Substitutions in an antibody Fv directed at a DUF4280 domain-containing protein

The target was a DUF4280 domain-containing protein from Bacteroidota.

Target sequence: MPKYLTEKTILRCSCSITPGALEVTSQMFYIINGLKVATASDNKPIVNIPCFGNCMQCSPLQPCIPIPLTWEKLSTHFDVNGSKCLTQNSYIRCARGGIISILFVAQETTEEDA

Starting Fv, numbered sequentially along each chain: VH: DVQLKQSGPGLVQPSQSLSITCTVSGFSLSDSFFHWVRQSPGKGLEWLGVIFKNGNKGYNAAFISRLTISKDNSKSQVFFKMNSLQANDTGIYYCGRLDFFDGKAYWGQGTSVTVSS VL: DIQMTQTTSSLSASLGDRVTISCRASQDISFAFNWYQQKPDGTVKLLIYYIKFLYSGVPSRFSGSGSGTDYSLTISNLEQEDIATYFCQQSKDFPFTFGGGTKLEIK

Predicted complex (target, then binder):
Amino acid sequence: MPKYLTEKTILRCSCSITPGALEVTSQMFYIINGLKVATASDNKPIVNIPCFGNCMQCSPLQPCIPIPLTWEKLSTHFDVNGSKCLTQNSYIRCARGGIISILFVAQETTEEDA
Amino acid sequence: DVQLKQSGPGLVQPSQSLSITCTVSGFSLSDSFFHWVRQSPGKGLEWLGVIFKNGNKGYNAAFISRLTISKDNSKSQVFFKMNSLQANDTGIYYCGRLDFFDGKAYWGQGTSVTVSS
Amino acid sequence: DIQMTQTTSSLSASLGDRVTISCRASQDISFAFNWYQQKPDGTVKLLIYYIKFLYSGVPSRFSGSGSGTDYSLTISNLEQEDIATYFCQQSKDFPFTFGGGTKLEIK
Repeated sequence: MPKYLTEKTILRCSCSITPGALEVTSQMFYIINGLKVATASDNKPIVNIPCFGNCMQCSPLQPCIPIPLTWEKLSTHFDVNGSKCLTQNSYIRCARGGIISILFVAQETTEEDA
Repeated sequence: DVQLKQSGPGLVQPSQSLSITCTVSGFSLSDSFFHWVRQSPGKGLEWLGVIFKNGNKGYNAAFISRLTISKDNSKSQVFFKMNSLQANDTGIYYCGRLDFFDGKAYWGQGTSVTVSS
Repeated sequence: DIQMTQTTSSLSASLGDRVTISCRASQDISFAFNWYQQKPDGTVKLLIYYIKFLYSGVPSRFSGSGSGTDYSLTISNLEQEDIATYFCQQSKDFPFTFGGGTKLEIK
């Protein structure tokens, strides 16, 4: 069963070497071990989705601001404020051609999407 | 099963060029980020640059004016060329696959380079 | 450039000791922190990536910790094969940079 994502989840982009941390701004009520649970509304560049350093889609090679689209493979069991929660299986495509996915979950408990 | 074999000369005259070829087996270059690192007595370990999966390159600014990294995916080879070598370029030069996302990191055996005066 | 500082250049310890090697970054490097081991024969290999994850084949007596700018490598129950120089490295921004190394010796 996939775990719910929280703020500080470590993300990776398929077009970059450097991971980055997810930030949560969509809600502040559902908390796992002091960390806010992430939802599909946490999809804003730089606010929620970090810069991943140098991106191979840039010419010349340079850090870029991601262009996140819509989170996919969301929770099937929980909404918070009308947005579905994110899980370990979730990913978000970047319009520049990258796939942003989960490298490491931040929450140390086993709170899982049933 | 995975090997990174380095070739190239060990002794270089001042102001000459250094060329090293890293030949890989056991994985595809088209799916890998590939790095060059050197170790010298005066500066320890220094990252020199990277070639991305798609052939785009990133260089350490201290070397960008004289360093070229390239690859040939069909030959499974990554190439390193550095011009205008001086005595302080003496050291051991490594190629490496350092993409930790799939939990794999491999270093070549190193090429010992001496720039004699 | 991000500077990586290992203020202890050499460290002596006895077999069976618990040893901690420190590294400081000149700025927050978040998660992108790694440790390398160089054996006396010159062989370099990855020990720990992303602060705390052991690379394949690394004994469990090695552990990593830290956050922000301060990081450490701990070796519990020191063994003879742990004689090496240990380098920290940041992989957040180009150029990637290494610490100056900490040489571990058995007394």

All structures were predicted, and changes in binding were estimated from them by a computational model rather than measured.

Variant 1. The substitution heavy F100D was made in CDR-H3 of the starting design, which served as the first baseline. Heavy Phe100 had no persistent contact with the target. The variant ranked lower and was dropped. The aspartate formed no lasting contact either, so direct interactions did not explain the result.

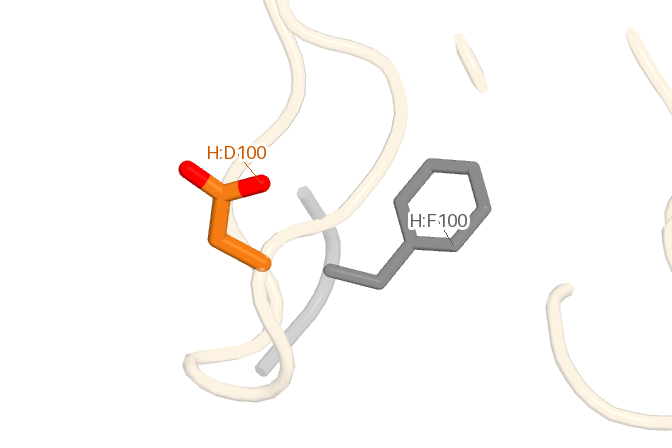
Heavy F100D, with the old side chain in gray and the new one in orange; target residues, blue in the close-ups, are too distant to appear here. Each close-up shows one of several predicted models, with close polar atoms joined by dashes; the text counts only contacts that most of the models share.

Variant 2. Heavy N54D in CDR-H2 was combined with light F53L in CDR-L2. Heavy Asn54 had rested against target Met56 and hydrogen-bonded to its backbone, while light Phe53 had lain against target Phe104. Predicted affinity decreased sharply, and the baseline was kept. The Fv could not be placed reliably, leaving its new contacts unknown. An aspartate side chain cannot donate a hydrogen bond as asparagine does, and leucine lacks an aromatic face, so either change may have contributed.

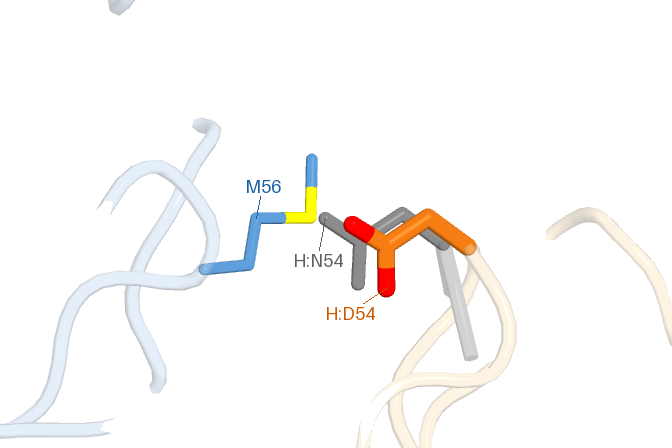
Heavy N54D beside target Met56, with the variant superimposed on the baseline pose.

Variant 3. Heavy F101M in CDR-H3 was paired with light Y50K in CDR-L2. Heavy Phe101 had contacted target Arg12, Ile17, Pro19 and Leu103, and light Tyr50 had covered target Pro19, Leu103 and Phe104. The pair was predicted to destabilize the complex severely and was discarded. No dependable binding geometry emerged. Removing both rings from a largely nonpolar patch, while bringing a charged lysine to it, was a plausible cause, although the two effects could not be separated.

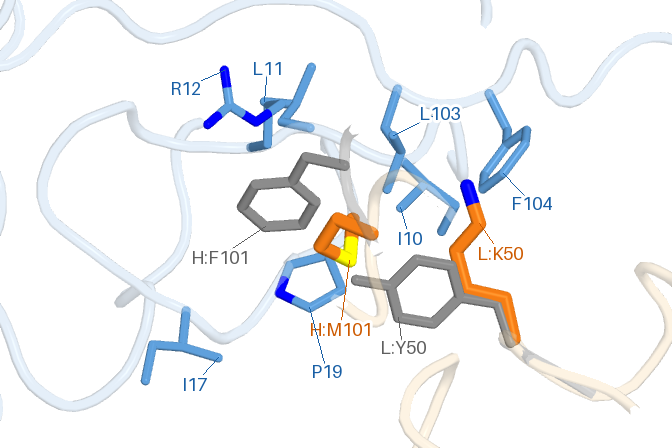
Heavy F101M and light Y50K overlaid on the baseline pose, with target residues including Arg12, Ile17, Pro19, Leu103 and Phe104.

Variant 4. Heavy F52M altered a CDR-H2 residue whose ring had sat among the target loop residues Ile17, Asn54, Met56 and Leu61. This variant ranked far lower than the baseline, which stayed in place. Its orientation on the target was uncertain. Because methionine is also hydrophobic, the result suggested that the site needed the breadth and rigidity of a ring as well as nonpolar character.

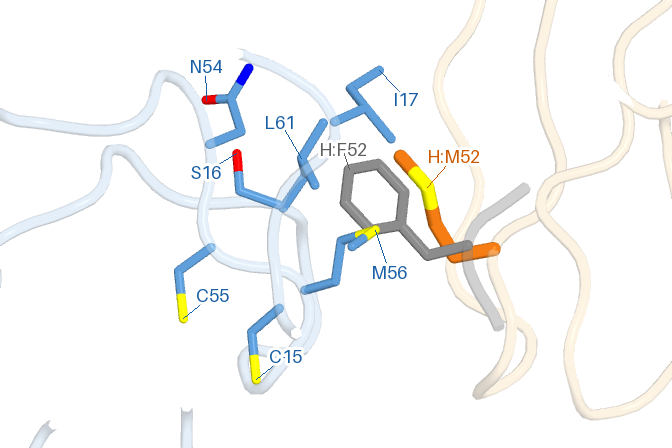
Heavy F52M among target residues including Ile17, Asn54, Met56 and Leu61.

Variant 5. Heavy F33G removed a CDR-H1 side chain that had lain against target Ser16 and Ile17. A large decrease in predicted affinity followed, and the substitution was not retained. The modelled complex was too uncertain for contacts to be assigned. Glycine probably left a gap beside target Ile17 and may also have made the antibody loop more flexible.

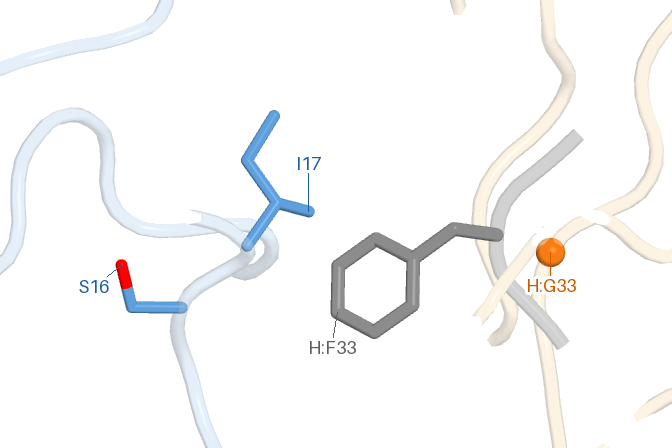
Heavy F33G with target Ser16 and Ile17.

Variant 6. Light F53L was tested alone, replacing the ring that had contacted target Phe104. The variant ranked far lower and was set aside. It had no well-defined placement on the target. This substitution was thus sufficient for a loss like that of variant 2, leaving the effect of heavy N54D unresolved. A branched leucine may have matched target Phe104 less well than a flat ring did.

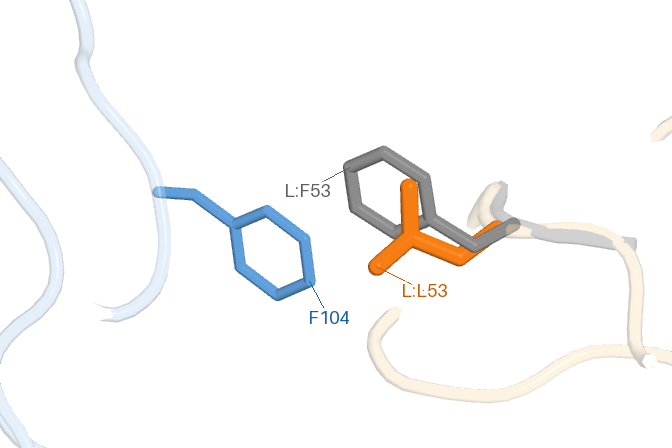
Light F53L near target Phe104, with the variant superimposed on the baseline pose.

Variant 7. The framework substitution light Y49L was made together with light F53P. Light Tyr49 had only grazed target Phe104, whereas light Phe53 had packed against it. Predicted affinity decreased, and neither substitution was kept. Light Leu49 remained in marginal contact with target Phe104 and light Pro53 still lay against it, but heavy Phe101 lost its packing with target Ile17 and Leu103. The light-chain changes may therefore have shifted the seating of the Fv enough to disturb CDR-H3.

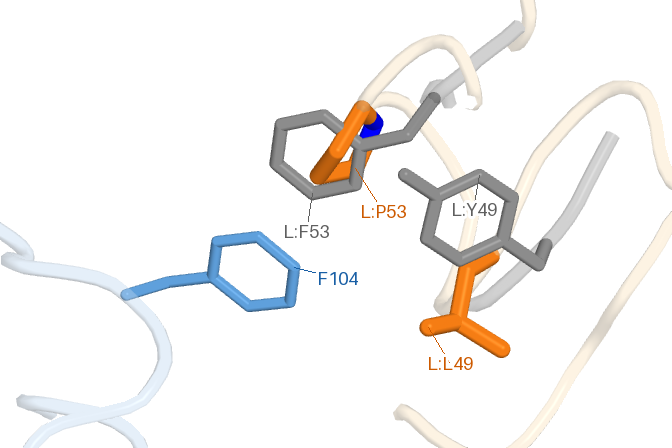
Light F53P and light Y49L with target Phe104.

Variant 8. Heavy G58N added a side chain in CDR-H2, where the glycine had just brushed target Leu61. The substitution was predicted to destabilize the complex strongly, so the baseline stood. No trustworthy arrangement of the partners was obtained. The faint original contact did not account for so large an effect, although asparagine might have crowded the site or disfavored a backbone conformation open to glycine.

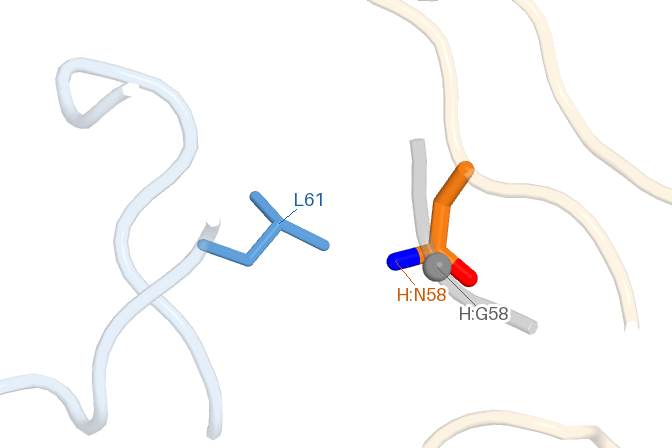
Heavy G58N near target Leu61.

Variant 9. Heavy F101Y added a hydroxyl to the ring that had contacted target Arg12, Ile17, Pro19 and Leu103. The variant ranked far lower and was not carried forward. Its contacts could not be established with confidence. The hydroxyl may have lacked room, or a hydrogen-bonding partner, if the ring kept its position among these residues.

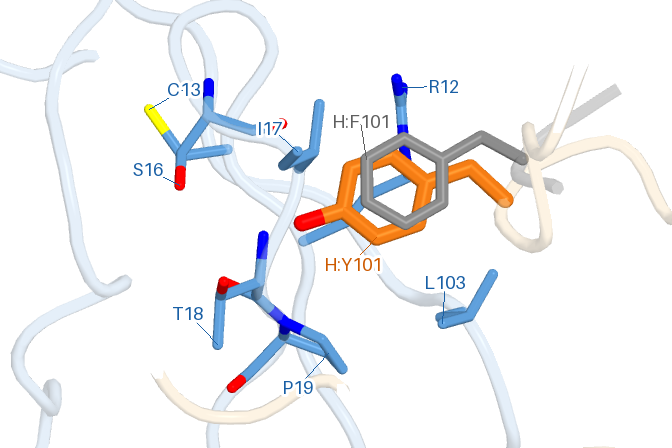
Heavy F101Y with target residues including Arg12, Ile17, Pro19 and Leu103.

Variant 10. Heavy F52Y and heavy F101D were introduced together. Heavy Phe52 had touched target Ile17, Asn54, Met56 and Leu61, and heavy Phe101 had touched target Arg12, Ile17, Pro19 and Leu103. Predicted affinity increased, and this variant became the baseline. Heavy Tyr52 preserved the packing of the ring and added a hydrogen bond to the backbone of target Asn54. Heavy Asp101 exchanged the former packing for a salt bridge with target Arg12. Elsewhere, heavy Lys53 no longer lay close to the like charge of that arginine, and target Ile17 gained contact with heavy Phe100 while losing it with light Phe94. The new hydrogen bond and better charge pairing could both have helped, but neither substitution was tested alone.

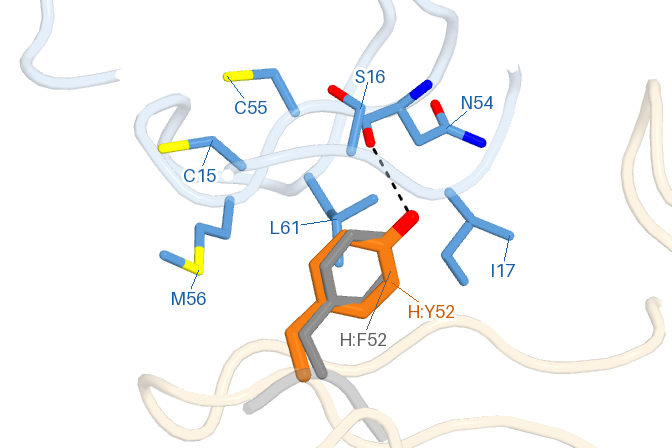
Heavy F52Y among target residues including Ile17, Asn54, Met56 and Leu61.

Variant 11. Heavy F100P was made in the new baseline, where heavy Phe100 had leaned on target Ile17 and formed a backbone hydrogen bond to target Arg12. It was predicted to destabilize the complex, and the phenylalanine was retained. Proline made no consistent contact with the target, although heavy Val50 now reached target Ile17. Loss of the aromatic ring, together with the constrained backbone and missing amide hydrogen of proline, offered a likely explanation.

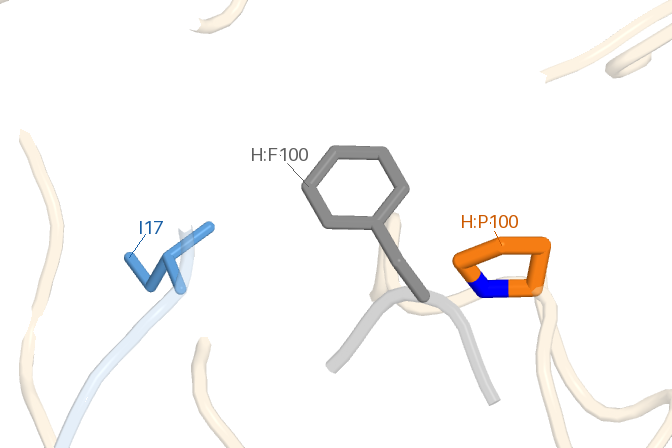
Heavy F100P with target Ile17.

Variant 12. Heavy Y52V was combined with light F53W. Heavy Tyr52 had contacted target Ile17, Asn54, Met56 and Leu61 and hydrogen-bonded to the backbone of target Asn54, while light Phe53 had met target Phe104. The combination ranked lower, leaving the baseline unchanged. Heavy Val52 reached only target Met56 and Leu61 and lacked the hydrogen bond, whereas light Trp53 stayed against target Phe104. Heavy Phe33 gained contact with target Met56, and light Phe94 replaced heavy Asn56 against target Leu61. The shorter reach of valine was a plausible cause, but a cost from the bulkier tryptophan could not be excluded.

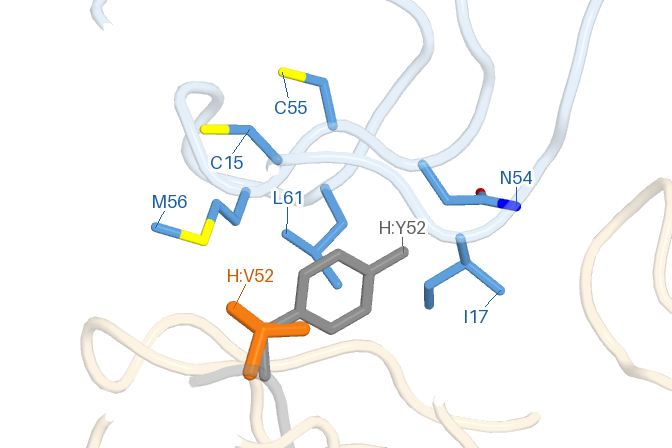
Heavy Y52V with target residues including Ile17, Asn54, Met56 and Leu61.

Variant 13. Light A32I enlarged a CDR-L1 residue that had made no persistent contact with the target. The substitution was predicted to stabilize the complex and was incorporated into the baseline. Light Ile32 packed against target Thr18, and the neighboring light Phe31 gained contact with target Gly20. The larger nonpolar side chain probably filled space beside this target loop that alanine had left empty.

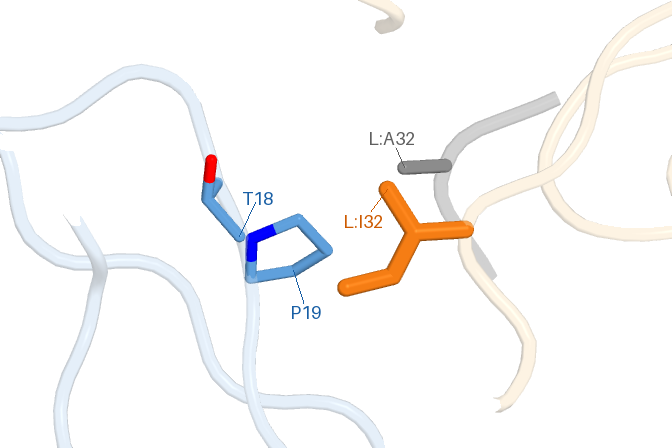
Light A32I with target Thr18 and Pro19.

Variant 14. Heavy V50G in CDR-H2 was paired with light F53L. In the updated baseline, heavy Val50 had contacted target Ile17, and light Phe53 had spanned target Ile10 and Phe104. Predicted affinity decreased greatly, and the pair was rejected. The mode of binding could not be resolved. The result agreed with the earlier loss from light F53L alone, and any further cost of opening a cavity beside target Ile17 remained unknown.

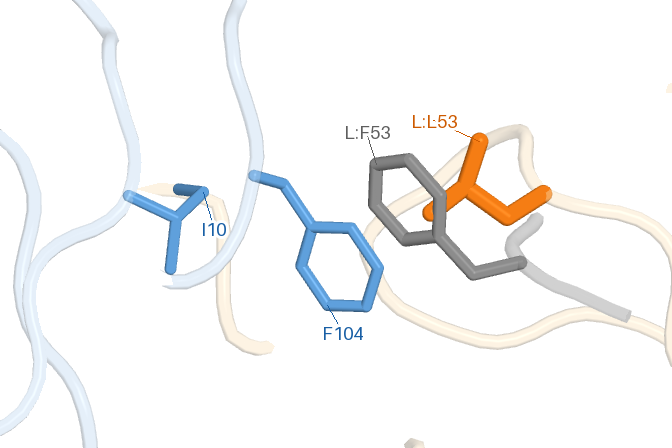
Light F53L with target Ile10 and Phe104.

Variant 15. Heavy D99R in CDR-H3 accompanied light F53S. Heavy Asp99 had been in marginal contact with target Arg12, and light Phe53 had covered target Ile10 and Phe104. The variant ranked far lower and was not adopted. Neither new residue engaged the target steadily. Light Tyr50 gained contact with target Phe104, but the backbone hydrogen bond between light Ser91 and target Thr18 disappeared. A small polar serine probably covered the hydrophobic patch poorly, and the new arginine may have been repelled by target Arg12; their separate contributions were not determined.

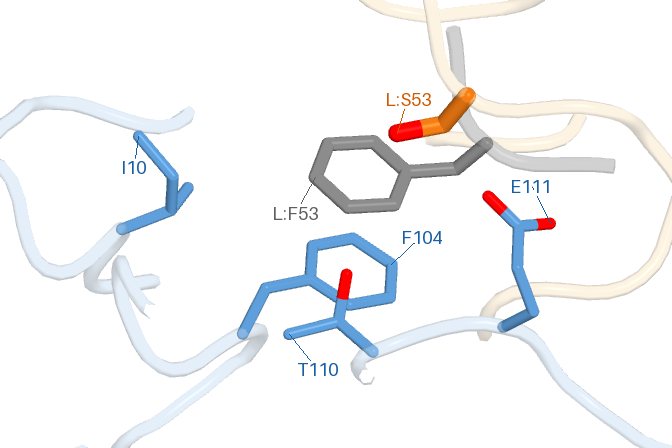
Light F53S with target Ile10, Phe104, Thr110 and Glu111.

The best design was variant 13, which carried heavy F52Y, heavy F101D and light A32I. It ranked far higher than the starting Fv, and its interface was predicted with moderate confidence.

Final Fv: VH: DVQLKQSGPGLVQPSQSLSITCTVSGFSLSDSFFHWVRQSPGKGLEWLGVIYKNGNKGYNAAFISRLTISKDNSKSQVFFKMNSLQANDTGIYYCGRLDFDDGKAYWGQGTSVTVSS VL: DIQMTQTTSSLSASLGDRVTISCRASQDISFIFNWYQQKPDGTVKLLIYYIKFLYSGVPSRFSGSGSGTDYSLTISNLEQEDIATYFCQQSKDFPFTFGGGTKLEIK

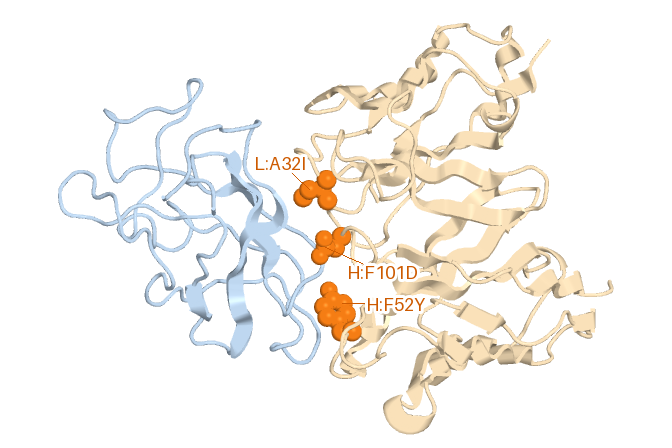
The final complex, with the target in pale blue, the Fv in pale orange and the side chains that differ from the start as orange spheres.

Overall, the predictions favored a binder that enclosed target Ile17 in nonpolar side chains, supplied here by heavy Phe33, Val50, Tyr52 and Phe100 and light Phe96. At the adjacent target Thr18, isoleucine was preferred to alanine at light position 32, alongside a backbone hydrogen bond involving light Ser91. The target loop around Met56 was matched by an aromatic ring at heavy position 52 and by hydrogen bonds to its backbone from heavy Tyr52, Asn54 and Asn56. The target strand residues Ile10, Leu103 and Phe104 were covered by the rings of light Phe31, Tyr49, Tyr50 and Phe53, with the clearest evidence for phenylalanine at light position 53.

Aspartate at heavy position 101 was favored in combination with heavy Tyr52, although its salt bridge to target Arg12 was not among the contacts of the final model. Single substitutions argued against methionine at heavy position 52, glycine at heavy 33, asparagine in place of heavy Gly58, aspartate or proline at heavy 100, tyrosine at heavy 101 and leucine at light 53. The predictions thus favored keeping most of the aromatic surface, filling unused space beside target Thr18, and adding polar groups where the target offered them a partner.